# Reading a nanobody interface on SepF

The nanobody in this study covers a mixed surface of the Fusobacterium cell division protein SepF: one face of a helix, the edge of a neighboring strand, and nearby loops.

Target sequence: MDCEIAFFKPERFEECLKYVGYLKENKYVHINLADVEENTKKRIMDFLSGAMFIQEGKIIYLGENIICTVPKNGKYFLEYENKLSKKDYPGSYDEEEEIIPIFRK

Starting nanobody: QVQLVESGGGLVQAGGSLRLSCAASGLTSSINVVGWFRQAPGKEREFVAAINRGGILYYADSVKGRFTISRDNSKNTQYLQMNSLKPEDTAVYYCAADVLFPRRRDLNEIYWGQGTQVTVSS

A model of the two together, with the target as the first chain:
């Protein structure tokens, strides 16, 4: 429908494929990841990262497994602290798991 | 912070080929996606090609089948092979890298190179 922000709470990765339409229309996509398993969260984050790169957008972590995509030139305000512990990142990120660089050694 | 340096641009006749290179330095271990955008005079910057950390390739429809993105992890360098070039491909080509900051609420930031000119003459 005609909206500026869409709110989702997926249970499976496949549900995120429909979000592409919203991302292409430069909408904010609010996603509550609480009902997906950790491996699925990681897969969703990887998918969204690629999509947001193409769209030149950002992903914002709002806490409690909630993220929001911000379209190119989208405005937002973060009152929260900018710094999170590794445990806050969705998808089972910990101190021993480095983000795998695109330029692997 | 990440620094990106492009090279390989130039003048080429239609139907010709060029290979662009983008060398990354700095916090390269946090790079999540790398790719290319281009901007022709008077037009908005547009996506061209990308490769993510898992090796998944992305191409704009206008270049699919003609352009190939690749990487050399030992040199922190990515390449864009451009074949069957058309005058419409004339633009400044920018290397871009998405860096993931898992300890920040704004999780990603895109870093840009200075750009390299590609001119395709008819």

Numbering runs sequentially along each chain and follows no antibody scheme. All structures and effects on binding are a prediction model's estimates, presumably reasonable but not measured.

At the start, nanobody framework and loop residues surround the target's helical Phe53, while the third binding loop, CDR3, forms backbone hydrogen bonds with the target's Ile59 and Tyr61. Each design modifies the current lead, initially this starting nanobody, and is compared with it.

## 1. Position 34

The first design puts threonine in place of Val34, a CDR1 residue that only grazes the target's Phe53. It ranks higher and becomes the current lead. Threonine is similar in shape but adds a hydroxyl. It grazes Phe53 just as lightly, so the contacts do not explain the gain.

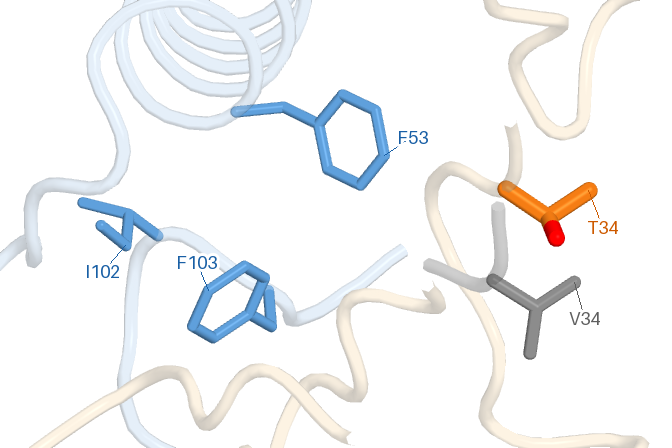
Threonine in place of Val34 near target Phe53, Ile102 and Phe103, with the old side chain gray, the new one orange and target residues blue. These views use one predicted model apiece and draw its polar contacts as dashes; some don't hold up in repeat predictions, and the text doesn't count them.

## 2. Position 35

Next comes alanine in place of Gly35, also in marginal contact with the target's Phe53. The design ranks far lower, and no reliable binding arrangement emerges. There may be no room here for even a methyl group.

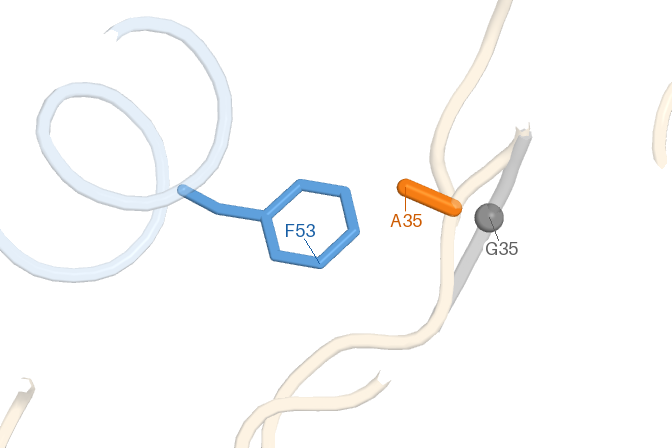
Alanine in place of Gly35, overlaid on the earlier pose beside target Phe53.

## 3. Positions 98 and 103

In CDR3, leucine takes the place of Asp98, which rests on the target's Phe53, and glycine that of Arg103, which touches the target's Ile99. A weaker binder is expected. The nanobody shifts, Leu98 adds contact with target Ser49, and Gly103 hydrogen-bonds to target Tyr89, but Arg105 loses its backbone pairing with target Tyr61. This pair alone cannot show which change is responsible.

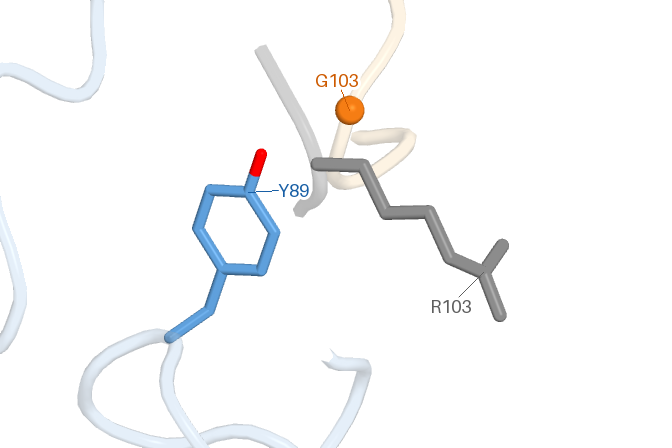
Glycine in place of Arg103 near target Tyr89, with the old binder overlaid on the new pose.

## 4. Positions 105 and 107

This design has proline in place of Arg105 and isoleucine in place of Leu107. The old residues pair through their backbones with the target's Tyr61 and Ile59, respectively, and Leu107 also lies against both. The result ranks lower. Pro105 keeps its pairing, but Ile107 finds no lasting contact. Both replacements restrict the backbone and may disturb the loop's fit.

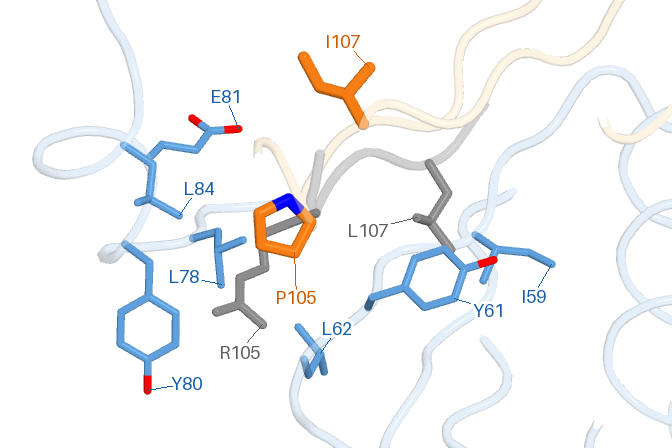
Proline in place of Arg105 and isoleucine in place of Leu107, near target Ile59, Tyr61 and Tyr80.

## 5. Positions 105 and 106

Now isoleucine stands in place of Arg105, which leans on the target's Tyr80 and Glu81, and glutamine in place of Asp106, which skims the target strand. The prediction is for weaker binding. Ile105 touches target Leu78 and Tyr80, while Gln106 contributes little. The backbone pairing with Tyr61 disappears, a plausible cost of either change.

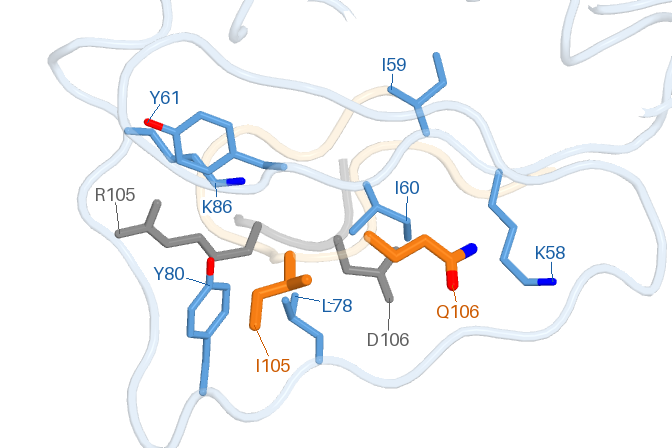
Isoleucine in place of Arg105 and glutamine in place of Asp106 near target Ile60, Tyr61 and Tyr80, with the old binder overlaid on the new pose.

## 6. Position 96

Ala96 sits against the target's Phe53. With valine in its place, the design ranks lower. Valine still touches the ring, but the nanobody moves and its Asn108 loses a hydrogen bond to target Gly57. The added bulk probably crowds a snug fit.

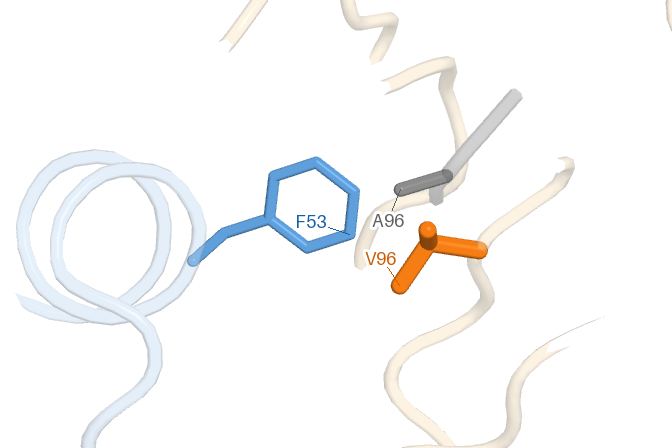
Valine in place of Ala96 beside target Phe53.

## 7. Position 108

Glutamine goes in place of Asn108, which hydrogen-bonds to the target's Gly57, Lys58 and Ile59. This design is expected to be a much weaker binder. Of those bonds, only that to Ile59 survives, and neighboring Leu107 loses packing. An extra methylene probably misaligns the amide with the target backbone.

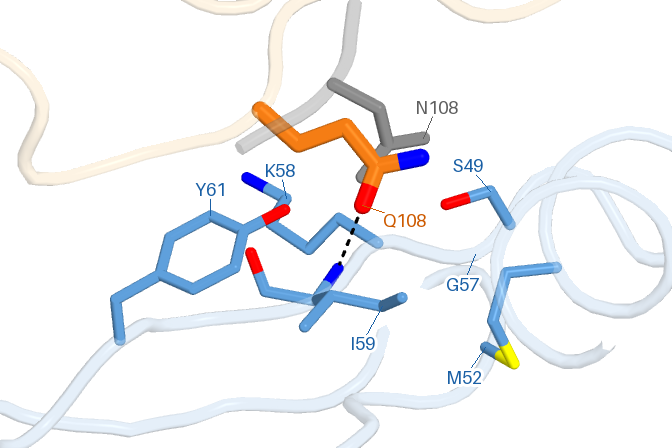
Glutamine in place of Asn108 near target Gly57, Lys58 and Ile59.

## 8. Positions 102 and 105

Here histidine is in place of Pro102, which touches the target's Ile99, Ile100 and Phe103, and tyrosine in place of Arg105, the backbone partner of target Tyr61. The pair ranks lower. Tyr105 keeps that pairing and lies against target Ile60, Tyr76 and Leu78, but His102 has no stable partner. That loss may matter, though neither change is tested alone.

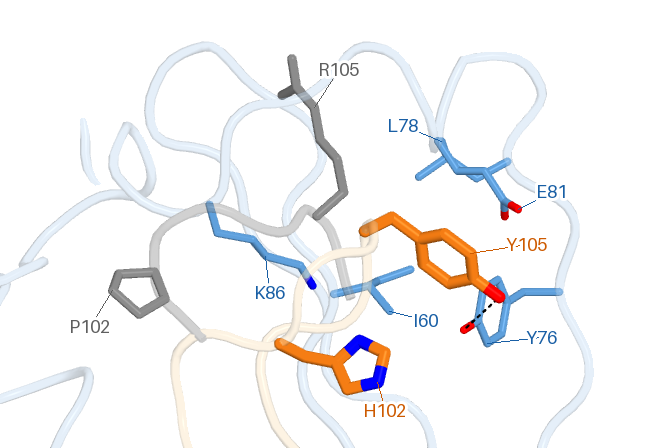
Tyrosine in place of Arg105 and histidine in place of Pro102, with target Ile60, Tyr76 and Leu78 and the old binder overlaid on the new pose.

## 9. Positions 33 and 110

Val33 contacts the target's Ser49 and Phe53, and Ile110 its Glu56. Alanine in place of the first and aspartate in place of the second give a far lower rank. Ala33 no longer reaches Ser49, and Asp110 merely brushes Phe53. Reduced packing and a negative charge near Glu56 could both contribute.

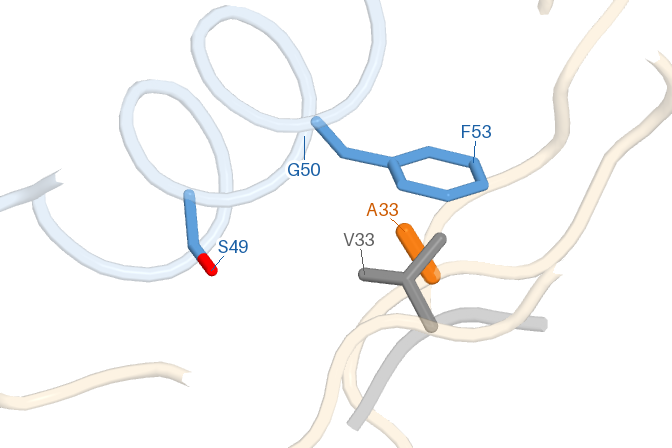
Alanine in place of Val33 near target Ser49, Gly50 and Phe53.

## 10. Position 35

Arginine is tried in place of Gly35, at the edge of the target's Phe53. The design ranks far lower, and the model cannot dock it with confidence. Since alanine fares similarly, lack of space is a likelier cause than charge.

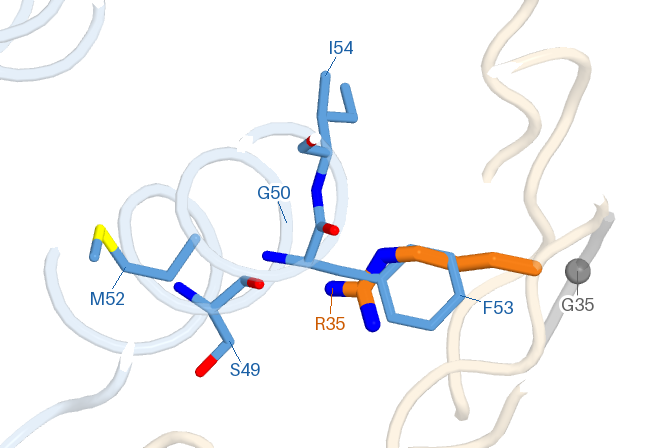
Arginine in place of Gly35, overlaid on the earlier pose near target Ser49, Phe53 and Ile54.

## 11. Positions 50 and 98

This design puts threonine in place of Ala50 in CDR2 and tyrosine in place of Asp98. Both old residues touch the target's Phe53. Much weaker binding is predicted. Thr50 adds contact with target Ile54, while Tyr98 leaves Phe53 for target Ser49, Lys58 and Ile59. The nanobody shifts and loses its pairing with target Tyr61, suggesting that one or both side chains are too large.

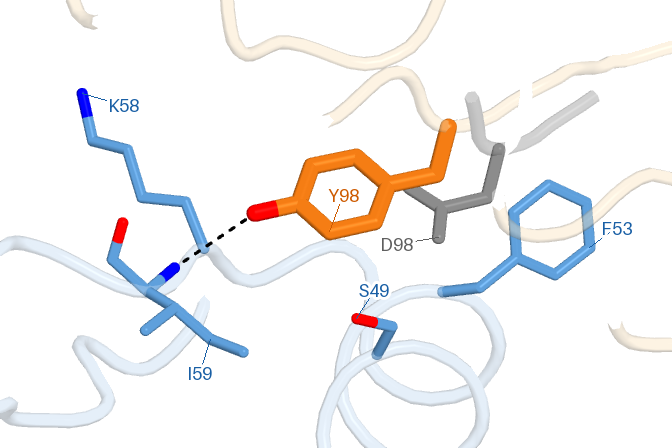
Tyrosine in place of Asp98 near target Ser49, Phe53, Lys58 and Ile59.

## 12. Position 98

Leucine in place of Asp98, against the target's Phe53, now appears alone. The design ranks higher and becomes the current lead. Leu98 spans target Ser49, Met52 and Phe53, probably covering the helix better than aspartate. This points to glycine in place of Arg103 as the liability in design 3.

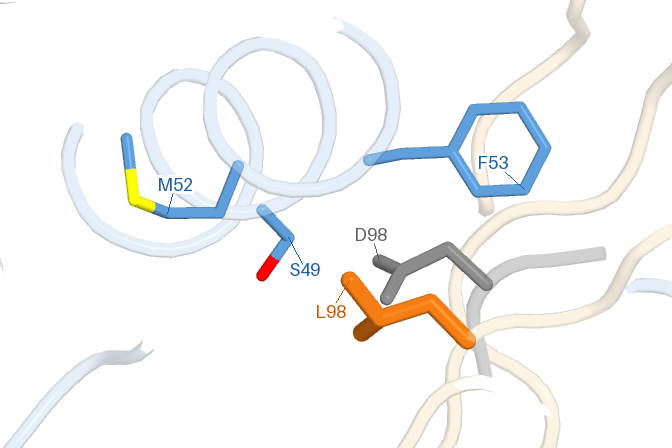
Leucine in place of Asp98 near target Ser49, Met52 and Phe53.

## 13. Position 105

Phenylalanine goes in place of Arg105, which in the current lead hydrogen-bonds to the target's Tyr61, Glu81 and Asn82. The rank is essentially unchanged, so arginine stays. Phe105 retains the Tyr61 backbone pairing and rests on target Leu78 and Tyr80. Ring packing may offset the lost polar contacts.

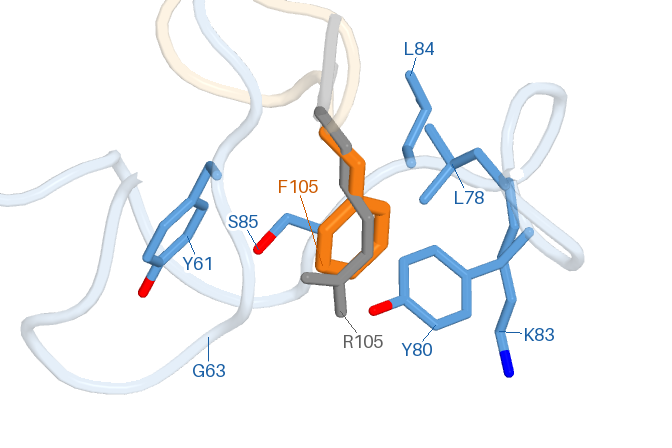
Phenylalanine in place of Arg105 near target Tyr61, Leu78 and Tyr80.

## 14. Positions 98 and 106

Glutamate takes the place of Leu98 on the target helix, and valine that of Asp106, which hydrogen-bonds to the target's Asn82. Expected to be a stronger binder, this design becomes the current lead. Glu98 still touches target Phe53 and hydrogen-bonds to Ser49. Val106 keeps a backbone bond to Asn82 and packs against target Lys58. Either change could supply the gain.

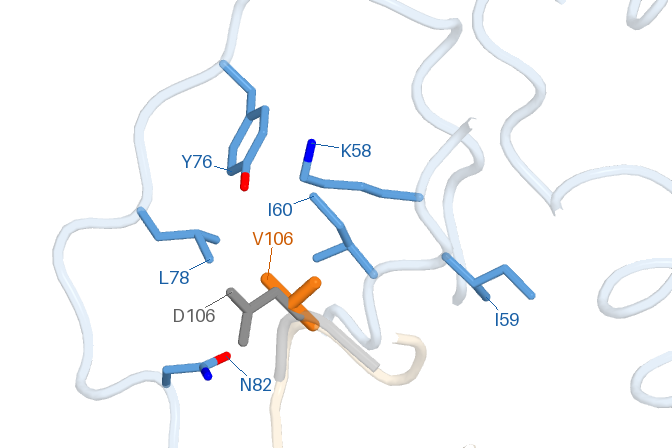
Valine in place of Asp106 near target Lys58, Ile60 and Asn82.

## 15. Position 102

Pro102 touches the target's Ile99 and Phe103 and pairs with its Ile100 backbone. With glutamate in its place, the design ranks about level, and proline stays. Glu102 preserves the pairing and the Phe103 contact, suggesting that the proline ring is dispensable.

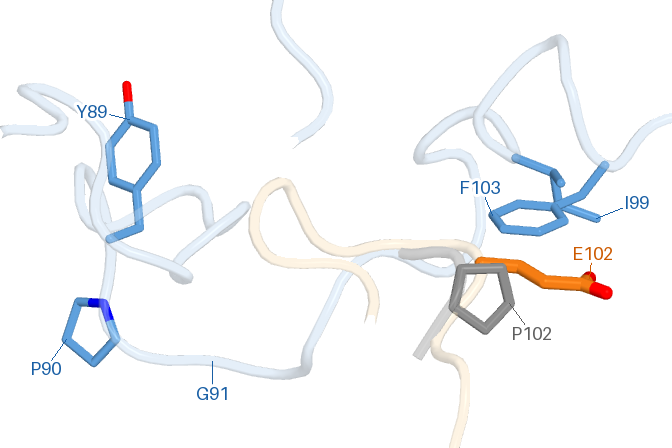
Glutamate in place of Pro102 near target Ile99 and Phe103.

## 16. Position 110

Methionine is tried in place of Ile110, which now rests on the target's Phe53. Predicted binding is much the same, and the current lead stands. Met110 keeps that contact, apparently an adequate hydrophobic substitute, although the nanobody shifts and Pro102 loses its target contacts.

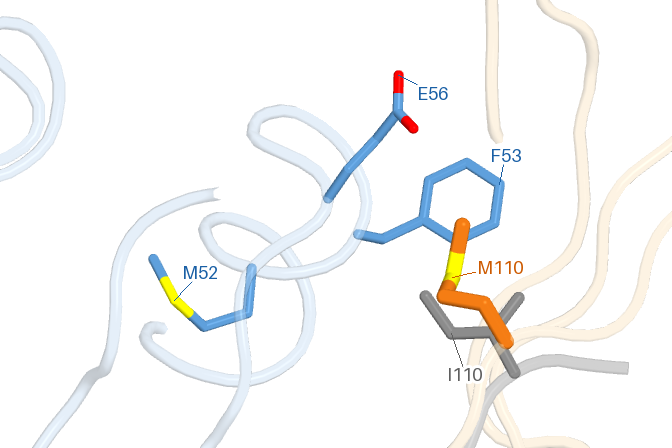
Methionine in place of Ile110 near target Met52, Phe53 and Glu56.

## What the target wants

Design 14 is the overall best, carrying Thr34, Glu98 and Val106. It ranks far higher than the start, and its interface is predicted with confidence.

Final nanobody: QVQLVESGGGLVQAGGSLRLSCAASGLTSSINVTGWFRQAPGKEREFVAAINRGGILYYADSVKGRFTISRDNSKNTQYLQMNSLKPEDTAVYYCAAEVLFPRRRVLNEIYWGQGTQVTVSS

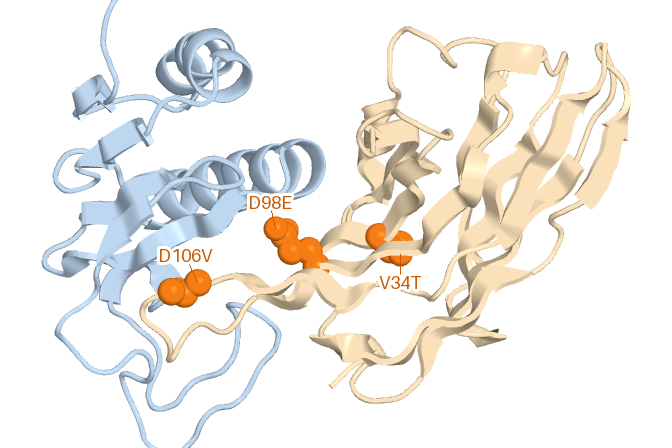
The final complex, with the target pale blue, the nanobody pale orange and side chains that differ from the start as orange spheres.

The predictions favor a close-fitting pocket for the target's Phe53. Nanobody Val33, Phe37, Phe47, Ala50 and Ile110 supply nonpolar walls, while Gly35 and Ala96 appear to need their small size. Threonine is preferred to valine at nanobody position 34. Position 98 suits a medium-length side chain reaching target Ser49 and Phe53: leucine, or glutamate when accompanied by Val106.

Along the target strand, the predictions favor backbone pairing from nanobody positions 105 and 107, with the short amide of Asn108 bonding to target Gly57 and Ile59. There is some freedom elsewhere in CDR3: position 102 accepts glutamate, 105 phenylalanine and 110 methionine.

The changes to avoid, on these predictions, are added bulk at nanobody positions 35 and 96, a longer amide at 108, and probably glycine at 103 or an acid at 110.